# Mutating a minibinder against a SnoaL-like protein

The target is a SnoaL-like domain-containing protein from an Actinomycetes bacterium.

Target sequence: MKPLDVMHALLKKVHEKDLDGLMSFLADDCTISQDRNELLVSGKDALREFYKGILDRHSEMKIELADNFTVGSVLAVREINHDMMVDGKPQDVDTVWIYQIVNGKVNLMHVFSPESATRHAIKNA

Starting binder: MNKEERLKLFFPEALAGIVEAMENGEIDPEDVKIDKEVEKKLKKRLPEAYKRFMKVVEKKIKEKRKQ

Modelled complex:
């Protein structure tokens, strides 16, 4: 499967609220990281709790993979979460995620925080 | 926002994210191979961002091969 196809299949499980199905697309040592050297979540037990929390808090998720490109095993995606409740108001939230996908499983998920210094340095170029 | 404006915002952030993951040691730089179609788009639309990205990739590959 191509990296984008894996992410579409994973997203289908998210929309179905199928936690076991979602977890089946994650490598045993999969991580979620943010910015420079900030590890947020590591390993399947922690990832299961993380996604369980997300699925429990959101009665409906409307996630669009709006833009993407792939370089080797690495997929960059602009994800738009439509009508997300932010400060009591629905807003579209878009974020750029970096995924590494090998043999049909996600090894890595990486995201910029809003205050990322790396992100700001690129925009000033 | 139209498609061209979205891509101008997306590509630099996407490239920066890949660089950051490589700098964190999370992605093997030899696994970062740009398809010809993606390369053509990046060279045309964001030539300076593309040049910086490739310099980082090449640097990380050289550093890895010296070990």
């Amino acid at each position: 499967m191509k990296p984008l196809d894996v992410m579409h299949a994973l997203l289908k499980k998210v929309h179905e609220k199928d936690l076991d199905g979602l977890m089946s697309f994650l490598a045993d040592d999969c991580t979620i990281s943010q910015d420079r050297n900030e590890l947020l979540v590591s390993g399947k037990d922690a990832l299961r709790e993380f996604y369980k929390g997300i699925l429990d808090r959101h009665s409906e998720m409307k996630i669009e993979l709006a833009d993407n490109f792939t370089v080797g095993s690495v997929l960059a995606v602009r994800e738009i979460n439509h009508d997300m409740m932010v400060d009591g108001k629905p807003q579209d939230v878009d974020t750029v995620w970096i995924y590494q996908i090998v043999n049909g499983k996600v090894n890595l998920m990486h995201v910029f925080s809003p205050e990322s210094a790396t992100r700001h340095a690129i925009k000033n170029a | 926002m139209n498609k061209e404006e979205r891509l101008k915002l997306f590509f630099p952030e996407a490239l920066a994210g890949i660089v950051e993951a490589m700098e964190n040691g999370e992605i093997d730089p030899e696994d970062v191979k740009i398809d010809k179609e993606v390369e053509k788009k990046l060279k045309k639309r964001l030539p300076e961002a593309y040049k910086r990205f490739m310099k980082v990739v090449e640097k990380k590959i050289k550093e890895k091969r010296k070990q």

All structures and binding outcomes here come from computation, not measurement.

## 1. E13→K + E26→L + K33→V + V38→L

Binder E13 touches target V96 and F112 and salt-bridges to R119, while E26 hydrogen-bonds to target S33 and touches L108. K33 pairs backbones with target G72, and V38 rests on target F69.

Predicted affinity is much higher than the starting binder's, so this becomes the current lead. K13 loses the salt bridge, L26 lies against target N37, L108 and H110, and the G72 and F69 contacts persist. Better nonpolar packing may help, but no single mutation can be credited.

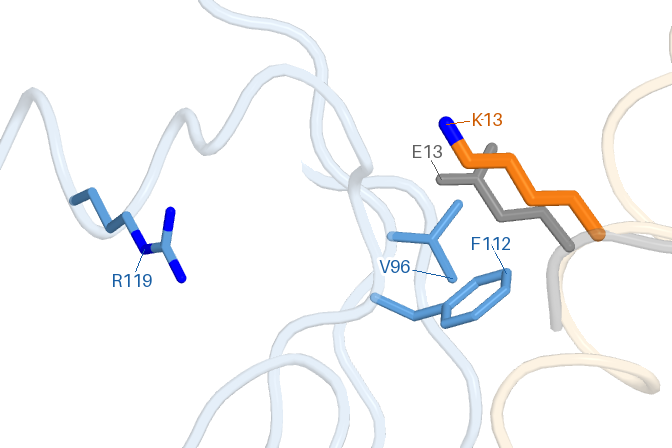
E13→K with target V96, F112 and R119; close-ups show old side chains in gray, new ones in orange and target residues in blue. Dashes in these pictures mark polar contacts in a single prediction; a bond that most other predictions lack is treated as absent in the text.

## 2. R6→A + E20→M

On the binder's first helix, R6 salt-bridges to target D67. E20 hydrogen-bonds to target H110 and touches F112 and the like-charged D35.

Introducing these mutations lowers predicted affinity, and the lead stands. A6 hardly reaches D67, and M20 lies against target D35 and R36. The lost polar interactions may outweigh any relief of charge repulsion.

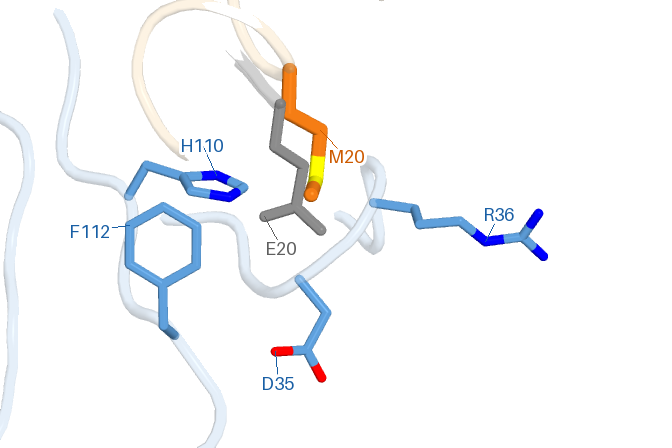
E20→M with target D35, R36, H110 and F112.

## 3. P12→T + I34→V

Binder P12, in the first helix, has no stable target contact, and loop residue I34 only grazes target V71.

The predicted effect is stronger binding, and both mutations carry forward. Neither new residue adds a contact, though binder R6 shifts to target R78 and L7 meets target D67. Removing proline may steady the helix, but the contacts don't explain the gain.

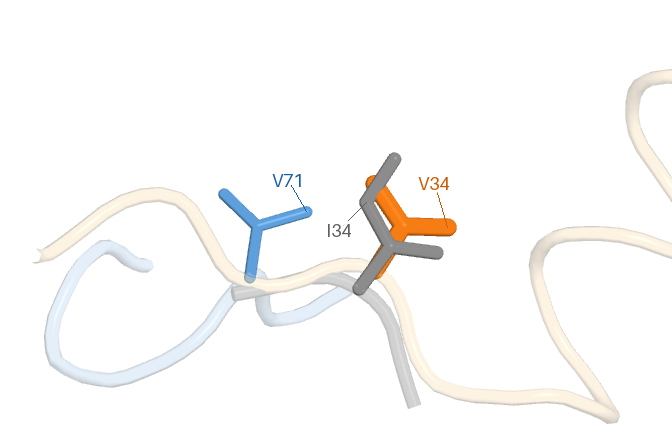
I34→V with target V71.

## 4. F11→M + V33→T

Binder F11 lies against target F69, and V33 shares a backbone hydrogen bond with target G72.

Our model suggests that recognition is essentially unaffected, so the lead stays. M11 only skims F69, while T33 keeps the backbone bond and adds another to G72. Unless the effects cancel, position 11 doesn't need an aromatic ring.

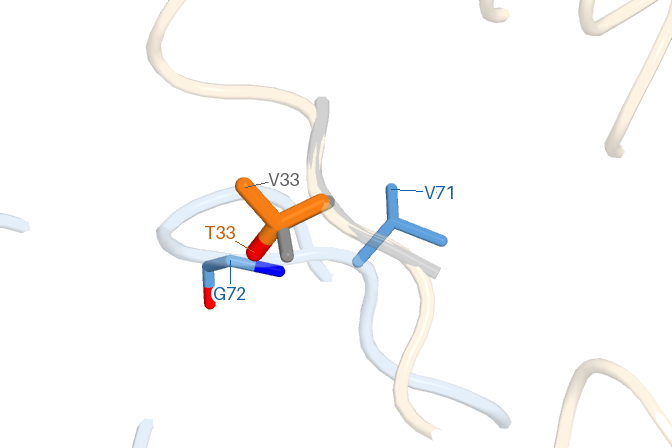
V33→T with target V71 and G72.

## 5. A14→L + L38→W

Binder A14 and L38, on the first and second helices, both touch target F69.

The model predicts severely impaired binding, and the pair is dropped. No reliable bound structure emerges. Both side chains grow, so crowding around F69 is plausible.

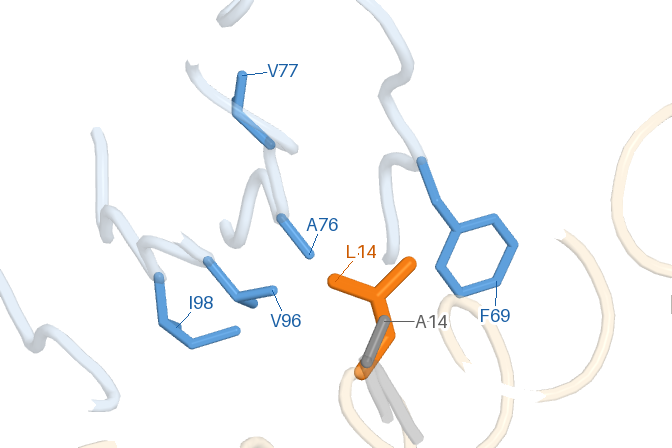
A14→L with target F69, A76, V77, V96 and I98.

## 6. R6→W + A16→Y + G17→L + V33→L

Binder R6 touches target R78, A16 touches F112, and V33 pairs with the G72 backbone. G17 sits just within reach of target I98, H110 and F112.

Predicted affinity is far below the current lead's. L17 presses on target V96, I98 and H110 through F112, and W6 adds D94, but Y16 scarcely meets F112. Binder E20 also loses its hydrogen bond to target R36. The added bulk may stop the helix from seating properly.

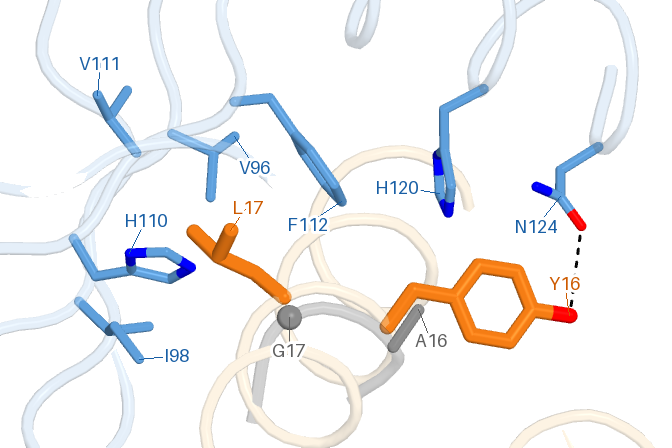
G17→L + A16→Y with target V96, I98, H110, V111, F112, H120 and N124.

## 7. F11→E + A21→L

Binder F11 rests on target F69, while A21, farther along the helix, hardly reaches target H110.

Introducing this pair raises predicted affinity, making it the current lead. L21 nestles against target I98, H110 and F112, and E11 still touches F69. Binder E20 also moves from the like-charged target D35 to H120. Leucine filling a largely nonpolar gap is an attractive explanation, though E11 may contribute.

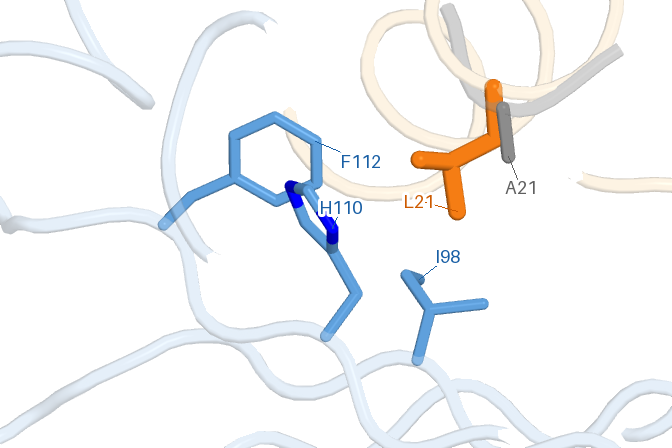
A21→L with target I98, H110 and F112.

## 8. R6→K + L38→Q

Binder R6 lies against target R78 despite their shared charge, and L38 covers target F69.

Binding is expected to get weaker, so neither is kept. K6 has no lasting contact, and Q38 leaves F69 to hydrogen-bond with the target's T70 backbone. That bond may be a poor exchange for nonpolar contact with the ring.

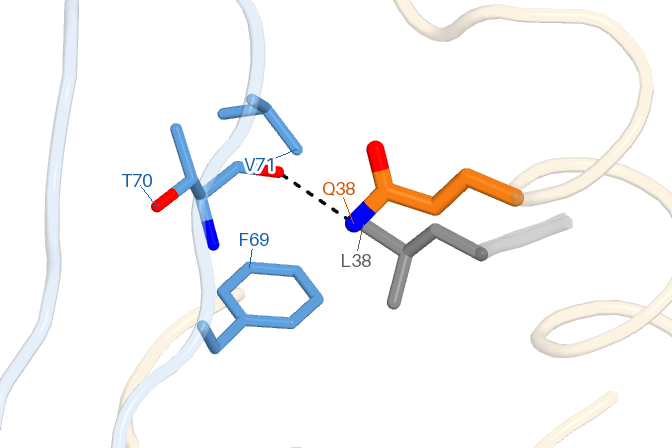
L38→Q with target F69, T70 and V71.

## 9. R6→N + V32→M

Binder R6 touches target R78, and loop residue V32 touches target V71.

Our model suggests little change in recognition, and the lead holds. N6 retains the R78 contact without the charge clash, and M32 reaches both V71 and V74. Arginine seems dispensable here, and the loop appears to accept a flexible side chain.

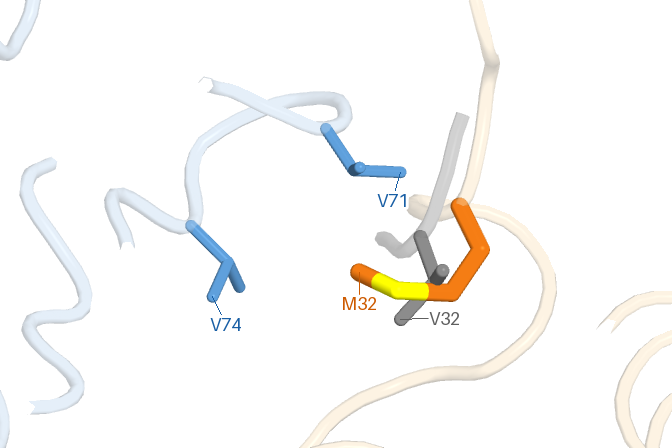
V32→M with target V71 and V74.

## 10. E20→Q + R52→V

Binder E20 rests on target H120, and R52, on the third helix, hydrogen-bonds to the backbone of target A125.

Modelled binding is about unaltered, so the lead remains. Q20 hydrogen-bonds to the target backbone at D35 and R36 and touches F112, while V52 makes no persistent contact. The new bonds may offset the losses, or neither site matters much.

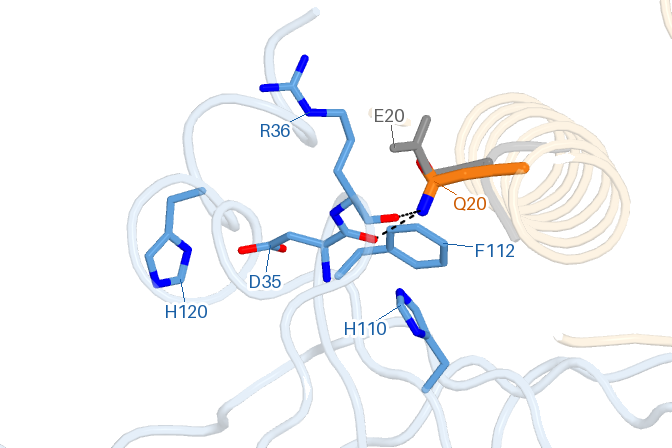
E20→Q with target D35, R36, H110, F112 and H120.

## 11. F10→I + E20→A + N24→D + V34→I

Binder F10 nests among target D67, N68, F69, A76, V77, R78 and V96. E20 touches target H120, N24 hydrogen-bonds to the R36 backbone, and V34 grazes V71.

This candidate has lower predicted affinity and is set aside. I10 keeps its neighbors except R78, A20 touches target F112, and I34 still only brushes V71. D24 gains a salt bridge to R36. Isoleucine may fill the site less well than a ring, but the other mutations confound this.

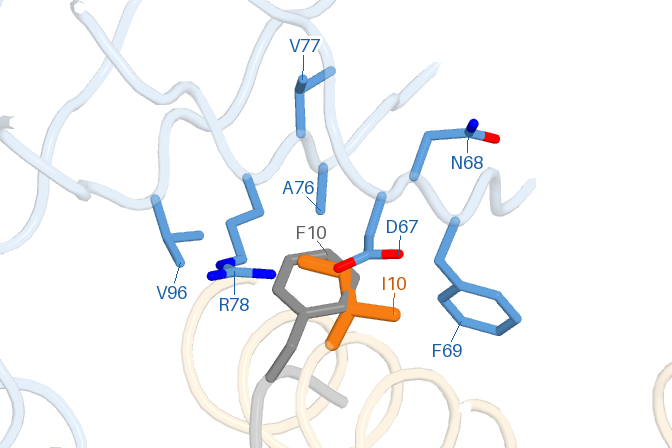
F10→I with target D67, N68, F69, A76, V77, R78 and V96.

## 12. R6→K + V32→F

Binder R6 sits against target R78, and V32 against target V71.

Introducing these sharply lowers predicted affinity, leaving the lead in place. K6 hardly meets R78, and F32 still touches V71. Lysine accompanied a smaller loss in candidate 8, so a rigid ring may suit this loop poorly, though the contacts show no clear cause.

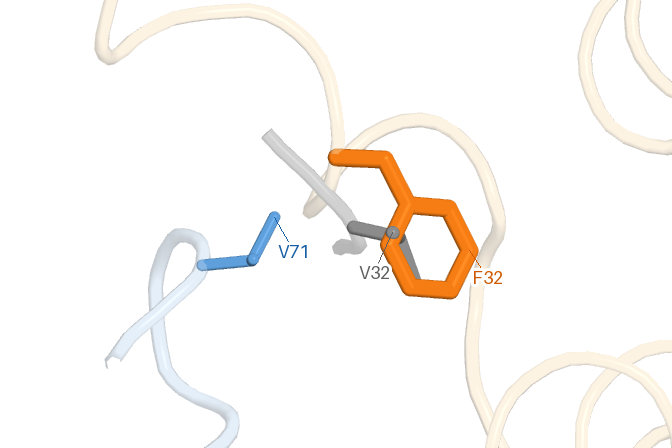
V32→F with target V71.

## 13. N24→S + I27→L

Binder N24 hydrogen-bonds to the target's R36 backbone, and I27, in the following loop, touches target V74.

The predicted result is weaker binding, and both are discarded. S24 bonds to target N37 instead, and L27 adds Q100. Binder V33 loses its backbone bond to target G72, suggesting that even conservative swaps can displace the loop.

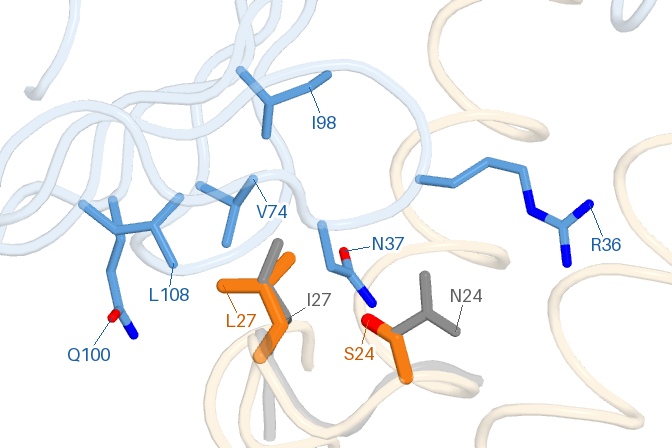
I27→L + N24→S with target R36, N37, V74, I98, Q100 and L108.

## 14. E11→M + L38→Y

Binder E11 and L38 both contact target F69.

Our model suggests that this pair greatly hinders recognition, so the lead is unchanged. Both new residues still touch F69, and Y38 reaches T70. Methionine at 11 appeared tolerable in candidate 4, which casts suspicion on the bulky tyrosine, although losing glutamate could also matter.

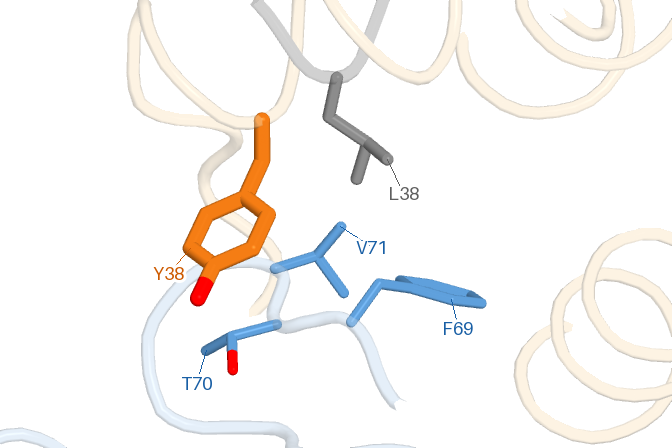
L38→Y with target F69, T70 and V71.

## 15. F10→N + A16→V

Binder F10 occupies the patch around target F69, A76 and V96, while A16 touches target H120 and N124.

Modelled binding is badly impaired, and neither mutation survives. V16 keeps its partners, but N10 retains only target R78. A small polar side chain probably leaves this greasy patch unfilled.

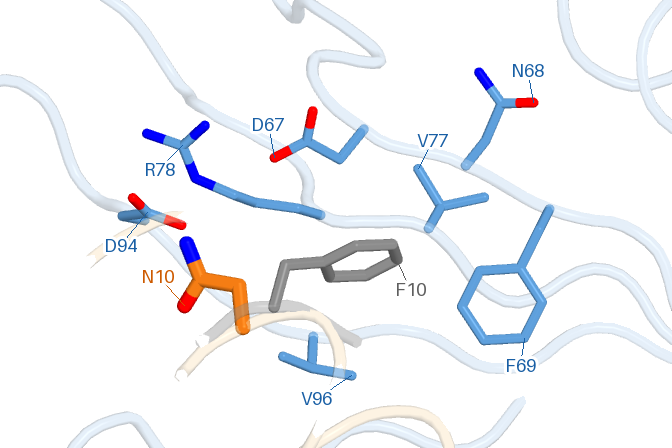
F10→N with target D67, N68, F69, V77, R78, D94 and V96.

## 16. L7→Y + I18→K

Binder L7 touches target D67, and I18 sits among target F69, V74 and I98.

Predicted affinity falls well short of the current lead's. Y7 adds a hydrogen bond to the target's N68 backbone. K18 bonds to the F69 and V74 backbones but loses I98. Placing a charge among nonpolar residues probably costs more than these bonds return.

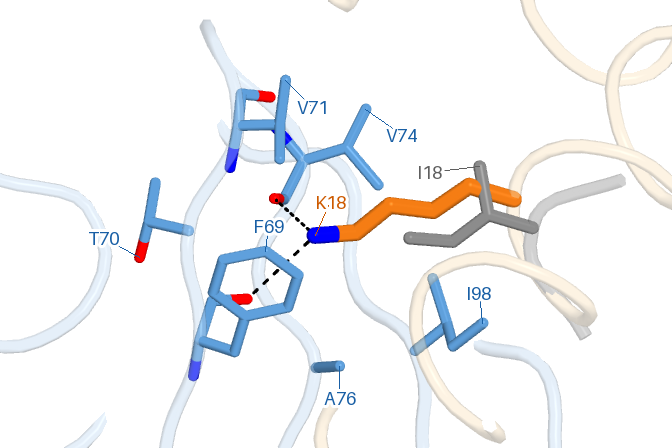
I18→K with target F69, T70, V71, V74, A76 and I98.

## 17. R6→I + L15→Y + L38→M + R52→E

Binder R6 touches target R78, L15 and L38 flank target F69, and R52 bonds to the A125 backbone.

Introducing this set greatly lowers predicted affinity, so it is dropped. I6 keeps R78, Y15 and M38 keep F69, and M38 adds V71. E52 loses its contact, and binder V33 lets go of target G72. Larger or differently shaped neighbors of F69 may shift the loop, but the cause is unresolved.

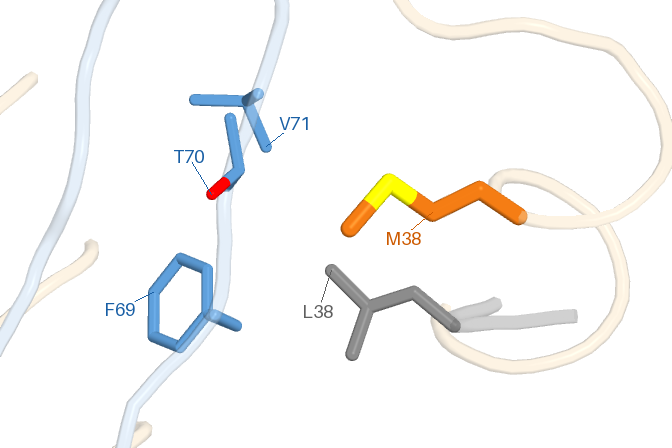
L38→M with target F69, T70 and V71.

## 18. I18→T + L21→K

Binder I18 contacts target F69, V74 and I98, and L21 contacts target I98, H110 and F112.

Binding is expected to get much weaker, and the lead is retained. T18 only skims V74 and I98, while K21 hydrogen-bonds to target S33, N37 and H110. Polar bonds apparently cannot replace the nonpolar cover over I98 and its neighbors.

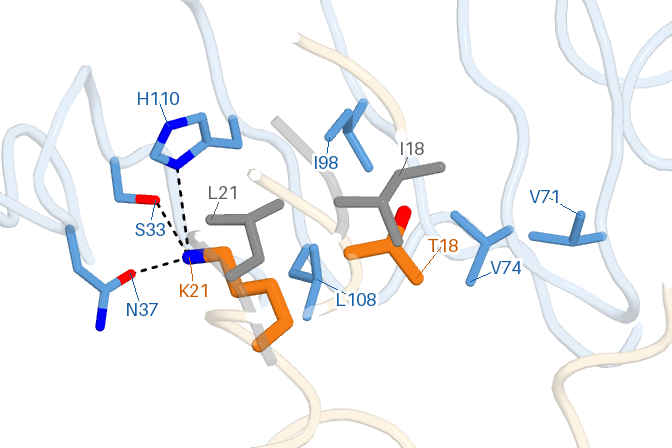
L21→K + I18→T with target S33, N37, V71, V74, I98, L108 and H110.

## 19. F10→L + A14→L + I27→Y + V32→Y

Binder F10 and A14 both meet target F69, while loop residues I27 and V32 touch target V74 and V71, respectively.

Our model suggests that recognition is severely hindered, so these are not adopted. No trustworthy complex is predicted, as in candidate 5, which also carried A14→L. That hints at limited room at position 14, without clearing the other mutations.

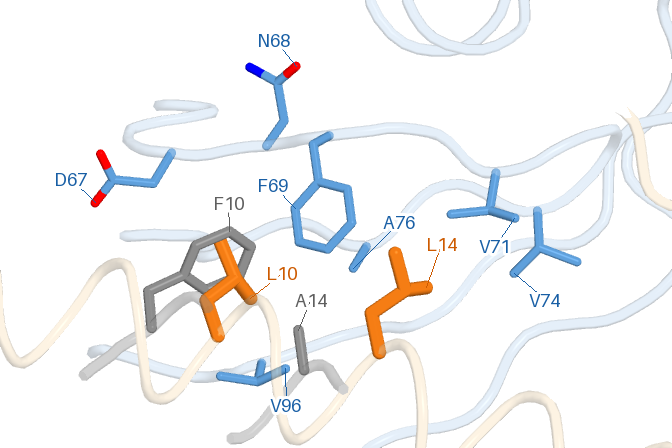
F10→L + A14→L with target D67, N68, F69, V71, V74, A76 and V96.

## The final design

Candidate 7 is the best overall, with a confidently modelled interface and much stronger predicted binding than the start. It carries E13→K + E26→L + K33→V + V38→L + P12→T + I34→V + F11→E + A21→L.

Final binder: MNKEERLKLFETKALAGIVELMENGLIDPEDVVVDKELEKKLKKRLPEAYKRFMKVVEKKIKEKRKQ

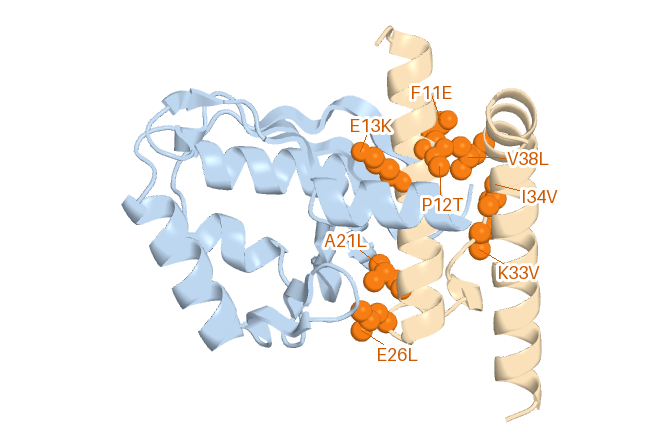
The whole final complex, with the target in pale blue, the binder in pale orange and side chains that differ from the start as orange spheres.

## What this target wants

The predictions favor a helix laying well-fitted nonpolar side chains across target F69, V74, A76, V96, I98 and F112. On the binder, that means phenylalanine at 10, isoleucine at 18 and leucine at 21, with small residues at 14 and 17 and leucine at 38 beside target F69.

They also favor aliphatic loop residues at binder positions 27 and 32, with the backbone at 33 bonded to target G72. Binder positions 6, 11, 20 and 52 accept some substitutions. Since mutations always came in groups, these individual preferences are inferences.

The predictions argue against polar or charged residues at binder positions 10, 18 and 21, extra bulk at 14 and 17, and aromatic rings at 32 and 38. New hydrogen bonds are not predicted to make up for lost nonpolar packing.